User: The target is a TNase-like domain-containing protein from Thalassospira.

Target sequence: MALVVIAGGLAIAPVFETDLHKGPAAVIDADTLQINDTRYRLYGVDAVEANQMCRKPDGTPWPCGQQAIVALSSLLRGREVACEAWQGDLRDTYDRLIAICHAGADNLAEWLVKNGWAVADPDANRLYNYTAVERTAKFLGKGIWSGGFEQPQDWRTLQTGKE

Starting nanobody, numbered sequentially: QVQLQESGGGSVQPGGSLTLSCAASGYINDRSVTGWFRQAPGKENEGVAAIDNVGGVTTYADSVKGRFTISRDNAKDTVYLRMNSLKPEDTAIYYCASLDYDGNPLFTYTYWGQGTQVTVSS

Predicted starting complex, target first:
Amino acid sequence: MALVVIAGGLAIAPVFETDLHKGPAAVIDADTLQINDTRYRLYGVDAVEANQMCRKPDGTPWPCGQQAIVALSSLLRGREVACEAWQGDLRDTYDRLIAICHAGADNLAEWLVKNGWAVADPDANRLYNYTAVERTAKFLGKGIWSGGFEQPQDWRTLQTGKE
Amino acid sequence: QVQLQESGGGSVQPGGSLTLSCAASGYINDRSVTGWFRQAPGKENEGVAAIDNVGGVTTYADSVKGRFTISRDNAKDTVYLRMNSLKPEDTAIYYCASLDYDGNPLFTYTYWGQGTQVTVSS
Repeated sequence: MALVVIAGGLAIAPVFETDLHKGPAAVIDADTLQINDTRYRLYGVDAVEANQMCRKPDGTPWPCGQQAIVALSSLLRGREVACEAWQGDLRDTYDRLIAICHAGADNLAEWLVKNGWAVADPDANRLYNYTAVERTAKFLGKGIWSGGFEQPQDWRTLQTGKE
Repeated sequence: QVQLQESGGGSVQPGGSLTLSCAASGYINDRSVTGWFRQAPGKENEGVAAIDNVGGVTTYADSVKGRFTISRDNAKDTVYLRMNSLKPEDTAIYYCASLDYDGNPLFTYTYWGQGTQVTVSS
């Protein structure tokens, strides 16, 4: 019988892995979440930017980027967010993990599109393609569809001076 | 050409239920959306519920979530709005509408029905 010495004793306690992809989430902007030390980019959508202004039907501006952040933060308050990396550890140029994230039954990217806070990527994988959701949100005039707005990618370009 | 005919309106007490129907004729492509709008006296038109033609994705106004259900019967080319827990503020003319997208954004058309009255009063 071989004696095995383990530091401090022979306790085999269940070791629960810390799930780095689950927990309370901070909303950085409408398509960017932070859980622990990891930032996540929601797959399949492009949400309004944090500093983005949209237009009401009468043309007056409103802070749609901040309102999207408030709306998503309100949805997530007190809830666990669970993210699953899309196609392994794919990261963008800002070191965000591209992911599918949920709070309970709510798919967060889908929720953003359904409520008019994001546009769908028409080329996304069919399992996470939100173009049908976008059509219904646009038809009903939800969120940013209530008036005019620049596409979020165009807003980013105008603010950085790139294009 | 799409033509839309609403039916099922009427009067109910608060807490009551009604089901509206929207029968469509003509071809509606995969990208089309059909839905319901309502207009109360002196108020602007308000989107109520929408369903995409093929995938059945549904979206609702916040004021009706949990009380109204939109559905589609593809065999009859009919869209339904089941309205439960009706309130006086739901009183309006309800219009069926359909966006028939032909693949060119310059020629997208919205088709409207004639409307059906829903009255909720004590």

All structures and binding changes here are computed predictions, not observations.

The first trial mutates the binder's S to D at position 98 in CDR3, where serine grazes target F139. Is that an improvement or a regression?

Model: A regression in predicted binding. D98 makes no lasting target contact, so the contacts leave the loss unexplained.

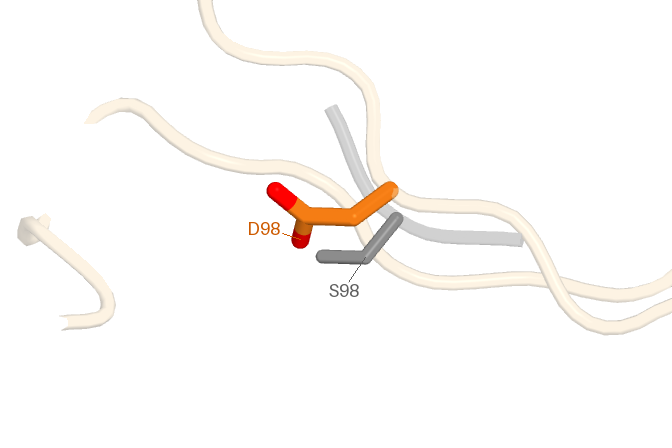
S to D at position 98, old side chain gray and new orange; target residues, otherwise blue, are too distant to appear. The close-ups each come from a single predicted structure, whose polar contacts are dashed; some don't hold up in repeat predictions, and the text doesn't count them.

User: Next come R to S at position 31, G to D at 35 and I to A at 51. The originals brush target R135, F139 and T136, respectively. Is the effect positive, negative or null?

Model: Strongly negative for predicted affinity, with no reliable pose. Burying a charge near target F139 may be costly, but no mutation is isolated.

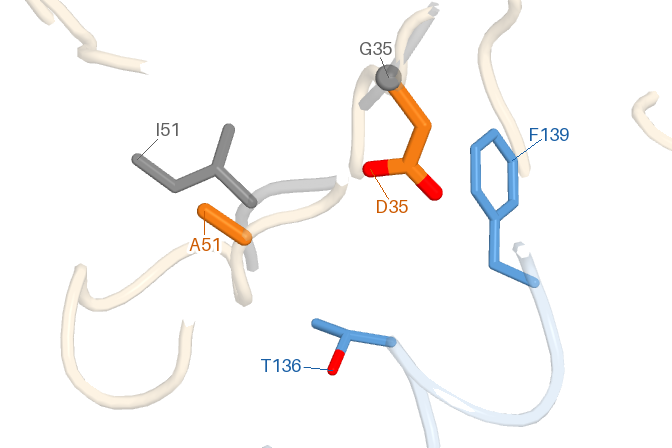
G to D at 35 and I to A at 51, overlaid on the baseline pose beside target T136 and F139.

User: What's the verdict on R to Y at position 31 with L to R at 99? Binder R31 skims target R135, and L99 rests against target F139.

Model: Unfavorable: much weaker predicted binding, with no dependable placement. Losing leucine's hydrophobic contact may contribute in this sequence.

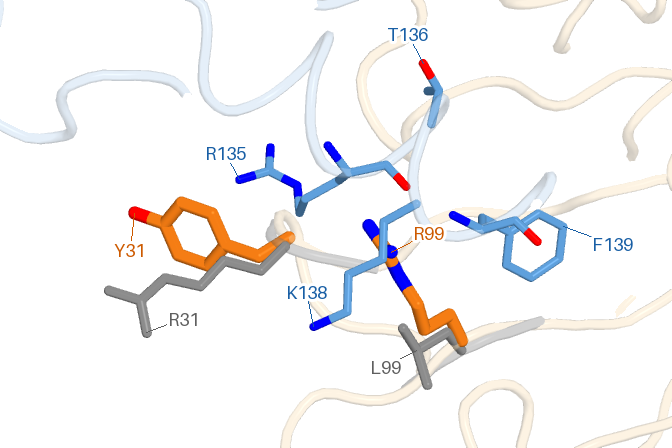
L to R at 99 and R to Y at 31, overlaid near target R135 and F139.

User: Does L to V at position 99 alone, at that contact with target F139, weaken or strengthen binding?

Model: It strengthens predicted binding and becomes the baseline. V99 still meets target F139, so the smaller hydrophobic side chain perhaps fits more comfortably.

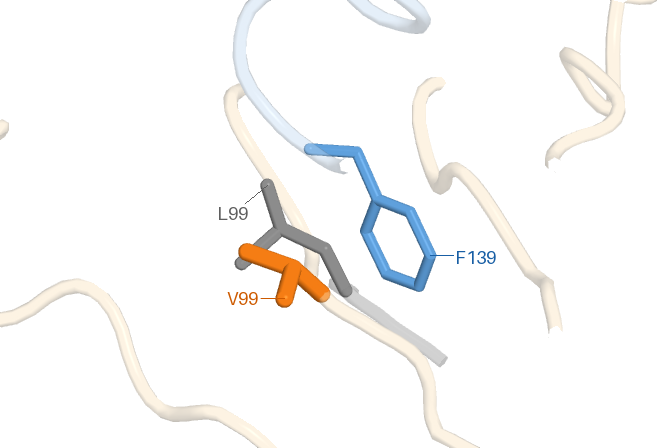
L to V at 99, beside target F139.

User: Would A to Y at position 50, D to H at 52 and A to N at 97 loosen the grip? A50 touches target T136, F139 and L140; D52 touches target A132 and salt-bridges R135; A97 meets target F139.

Model: Yes, the predicted grip loosens greatly, leaving no credible pose. Crowding by tyrosine and loss of the salt bridge are both plausible causes.

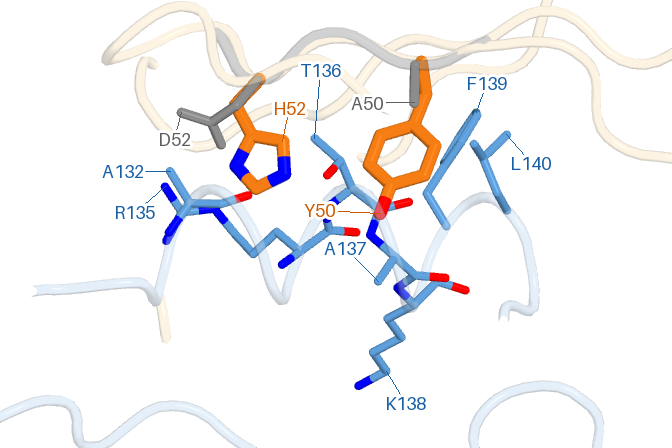
A to Y at 50 and D to H at 52, overlaid near target R135, T136, F139 and L140.

User: Is V to A at position 33 with V to P at 54 an improvement or a regression? V33 lies against target R135, T136 and F139, while V54 has no stable contact.

Model: A large predicted regression, with the pose uncertain. Alanine may leave a cavity, or proline may distort CDR2.

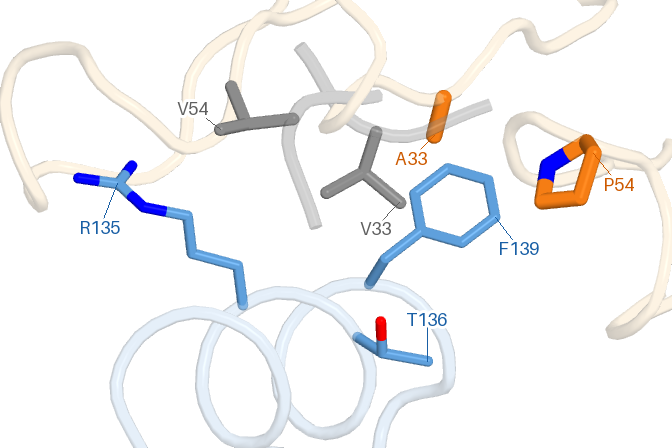
V to A at 33 and V to P at 54, with target R135, T136 and F139.

User: What effect does D to S at position 52 have alone? The aspartate contacts target A132 and pairs with R135.

Model: A strongly negative one on predicted affinity, and no trustworthy pose emerges. Serine is shorter and uncharged, which suggests that the salt bridge anchors the interface.

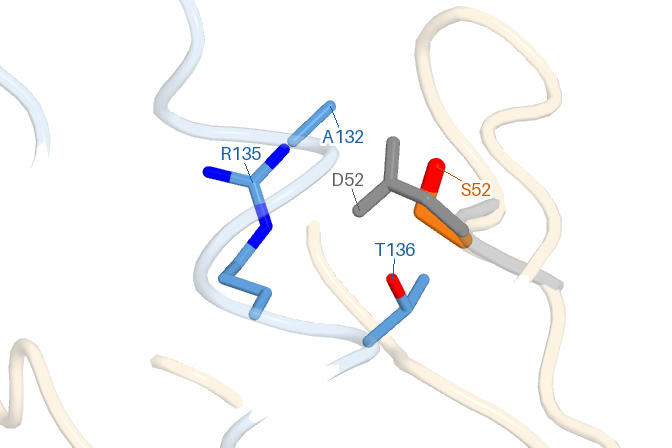
D to S at 52, overlaid near target A132, R135 and T136.

User: What's the verdict on V to R at position 99 with Y to F at 101? V99 touches target F139. Y101 lies against target R135, K138 and F139, and hydrogen-bonds to the F139 backbone.

Model: Unfavorable: far weaker predicted binding and no settled pose. Adding a charge while removing that hydrogen bond may unsettle CDR3 in this sequence.

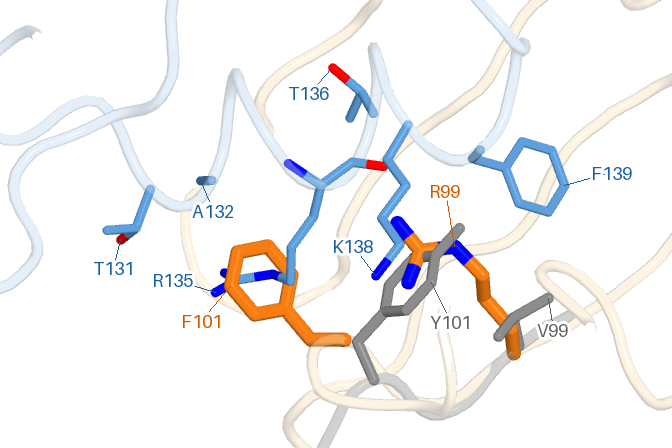
Y to F at 101 and V to R at 99, overlaid near target R135, K138 and F139.

User: Do A to Y at position 50, D to L at 52 and V to F at 57 weaken or strengthen binding? On the target, A50 meets T136, F139 and L140, D52 meets A132 and R135, and V57 meets A132 and V133.

Model: They sharply weaken predicted binding, with no convincing pose. Leucine cannot form the salt bridge, and two added rings may crowd the target helix.

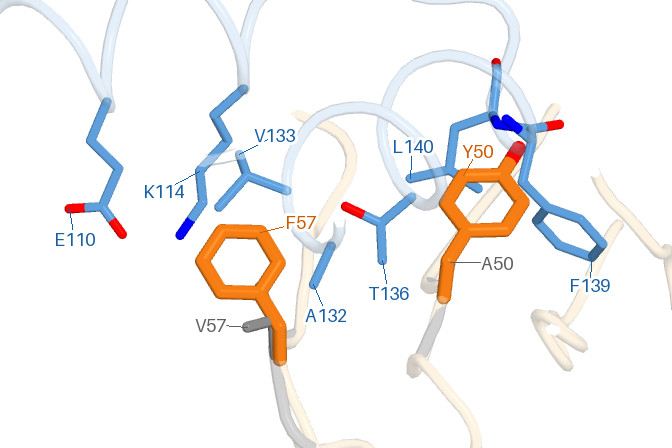
V to F at 57 and A to Y at 50, overlaid near target A132, V133, T136 and L140.

User: Would T to M at position 34, G to E at 55 and Y to F at 101 cost grip? T34 grazes target F139, G55 has no lasting contact, and Y101 touches target R135, K138 and F139, with that backbone hydrogen bond.

Model: No, the predicted grip tightens, and all three join the baseline. M34 still only grazes target F139, E55 gains contact with target A132, and F101 keeps target R135 and K138 but loses the hydrogen bond. Glutamate may suit this positively charged surface, though no single mutation can take credit.

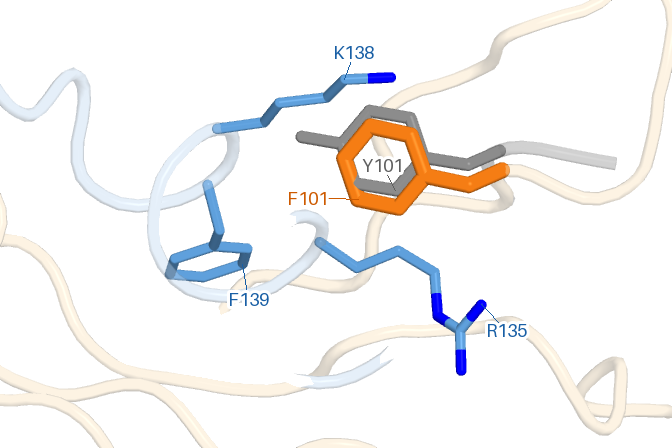
Y to F at 101, with target R135, K138 and F139.

User: Are R to Y at position 31, V to R at 99 and L to N at 106 an improvement or a regression? R31 sits near the like-charged target R135, V99 touches target F139, and L106 has no stable contact.

Model: Neither; predicted binding is on par, so the baseline stays. Y31 rests on target R135, R99 on target F139, and N106 stays uninvolved. Arginine at 99 accompanied large losses earlier, so its tolerance seems to depend on the surrounding sequence.

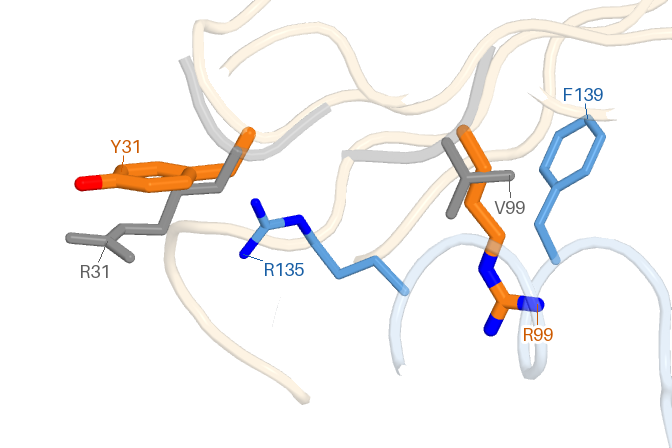
V to R at 99 and R to Y at 31, with target R135 and F139.

User: What is the effect of D to T at position 52, E to S at 55 and T to K at 59? Both acids touch target A132, and D52 pairs with target R135. T59 contacts target K114 and L140 and hydrogen-bonds to T136.

Model: Strongly negative for predicted affinity. The binder sits differently: T52 and S55 disengage, while K59 touches target F139 and hydrogen-bonds to its backbone. Removing two acids and adding lysine probably suits this basic patch poorly.

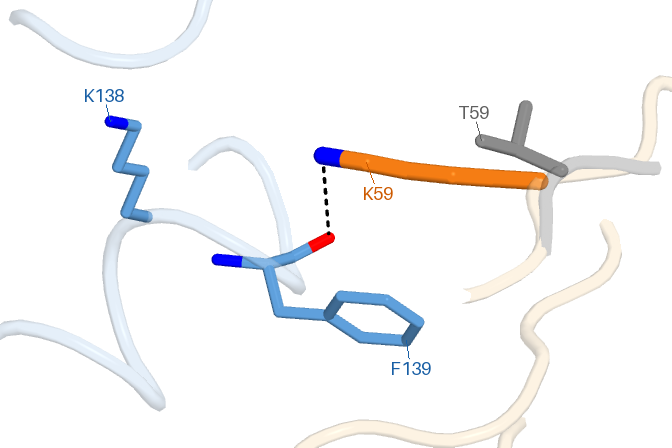
T to K at 59, with the old binder overlaid on the new pose near target K138 and F139.

User: What's the verdict on G to S at position 35, T to N at 59 and F to G at 101? G35 brushes target F139, T59 engages target K114, T136 and L140, and F101 covers target R135 and K138.

Model: Unfavorable: much weaker predicted binding, in a shifted pose. S35 presses against target F139, and N59 keeps threonine's partners while adding a hydrogen bond to the target's K114 backbone. G101 loses contact, so the missing ring may outweigh those gains.

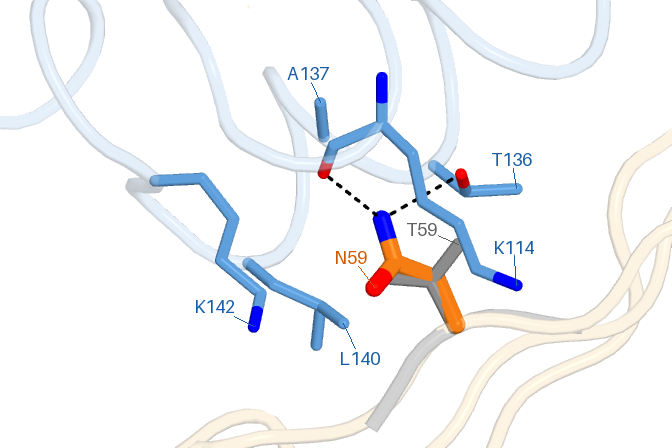
T to N at 59, with target K114, T136 and L140.

User: Does R to Y at position 31 alone, replacing the positive charge near target R135, weaken or strengthen binding?

Model: Neither; predicted binding is steady, and R31 stays. Y31 leans on target R135, so the repulsion it removes is probably minor.

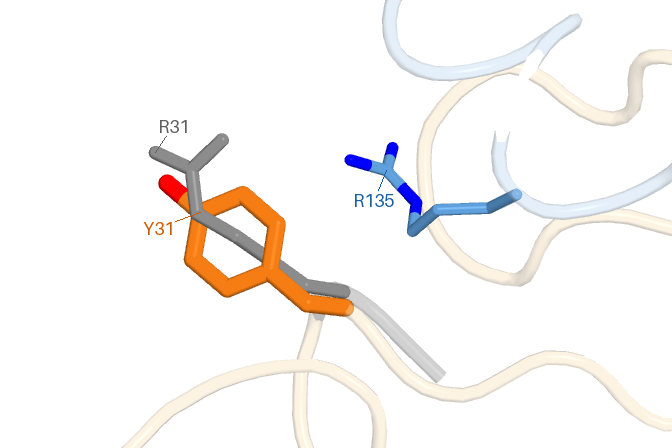
R to Y at 31, beside target R135.

User: Would L to T at position 106, where leucine has no persistent contact, loosen the grip?

Model: No, the predicted grip is about the same, and L106 stays. Threonine also makes no stable contact, which likely explains the indifference.

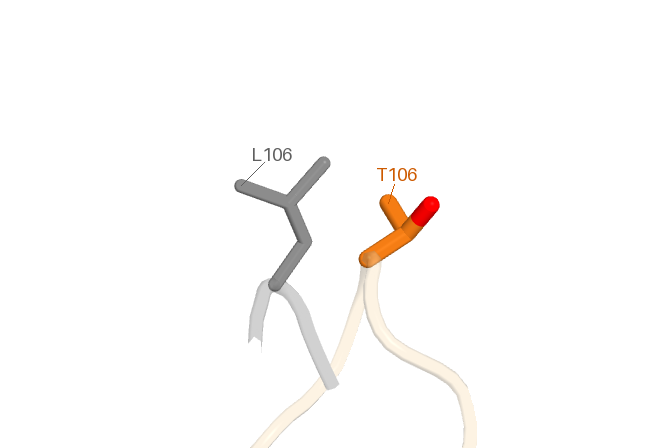
L to T at 106, with the old binder overlaid on the new pose and no target residue nearby.

User: Is V to E at position 54 with V to R at 99 an improvement or a regression? V54 lacks a steady partner, and V99 touches target F139.

Model: A predicted improvement, and both enter the baseline. E54 adds a second salt bridge to target R135, while R99 keeps the contact with target F139. The bridge is the likelier cause, though it is not tested alone.

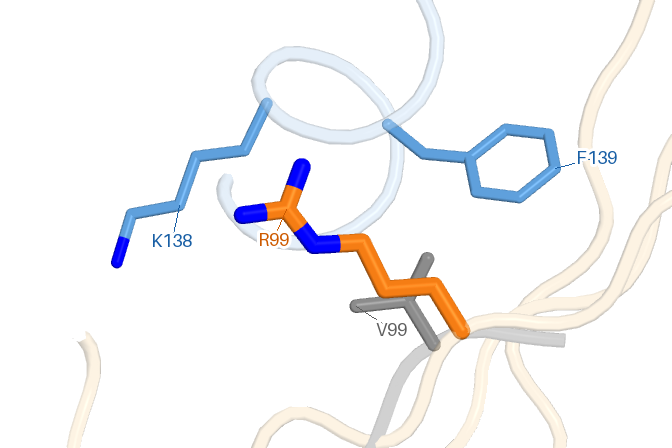
V to R at 99, with target K138 and F139.

User: Is the effect of G to W at position 35 with D to Y at 52 positive, negative or null? G35 skims target F139, and D52 contacts target A132 and bridges to R135.

Model: Strongly negative for predicted affinity, with no reliable pose. Tryptophan may not fit in glycine's space, and tyrosine gives up a salt bridge.

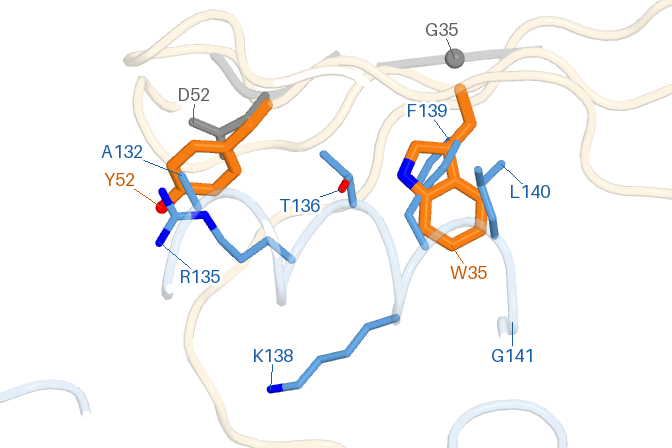
D to Y at 52 and G to W at 35, overlaid near target A132, R135 and F139.

User: What's the verdict on T to Q at position 58, whose backbone hydrogen-bonds to target K114?

Model: Indifferent: no real change in predicted binding, so T58 stays. Q58 keeps the bond, presumably because it doesn't involve the binder's side chain.

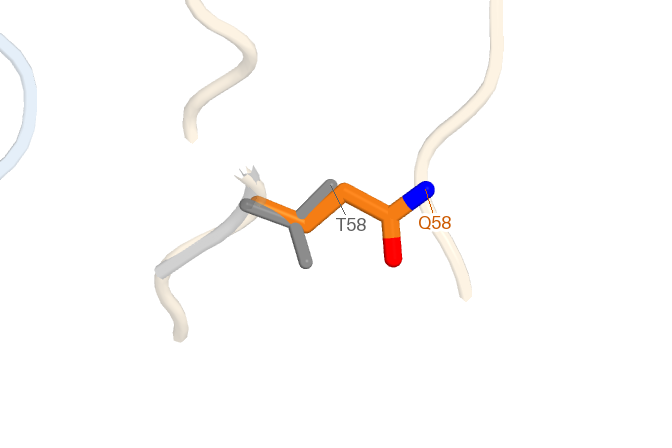
T to Q at 58, with no target residue close enough to draw.

User: Which design is best overall?

Model: The baseline carrying M34, E54, E55, R99 and F101, which has a confident modelled interface and is predicted to bind far better than the start.

Its sequence: QVQLQESGGGSVQPGGSLTLSCAASGYINDRSVMGWFRQAPGKENEGVAAIDNEEGVTTYADSVKGRFTISRDNAKDTVYLRMNSLKPEDTAIYYCASRDFDGNPLFTYTYWGQGTQVTVSS

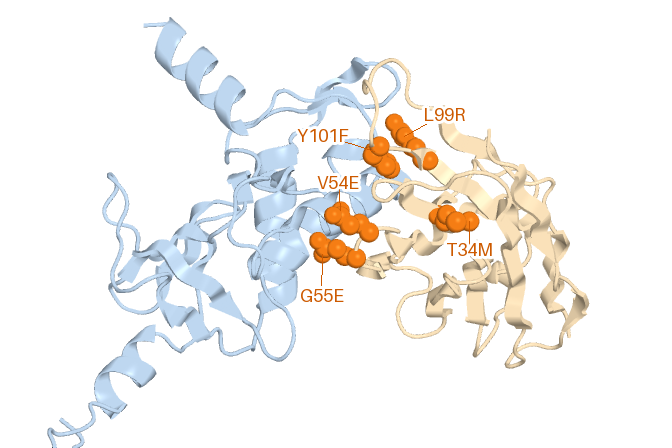
The whole final complex, target pale blue and binder pale orange, with mutated side chains as orange spheres.

User: What does this target want from a binder?

Model: The predictions favor acidic CDR2 residues: D52 and E54 pairing with target R135, and E55 against target A132. They also favor compact hydrophobic side chains along the target helix, with binder V33, A50 and A97 joining F37 around target F139, and V57 covering target A132 and V133.

Binder position 101 appears to want an aromatic ring over target R135, K138 and F139. Position 99 meets target F139 with valine or, in some sequences, arginine. Binder T59 hydrogen-bonds to target T136, the backbones of T58 and Y60 hold target K114 and K142, and D62 salt-bridges target K142.

The predictions argue most clearly against replacing D52. On evidence from combined mutations only, they also discourage enlarging binder G35 or A50, shrinking V33, putting lysine at 59 and removing the ring at 101.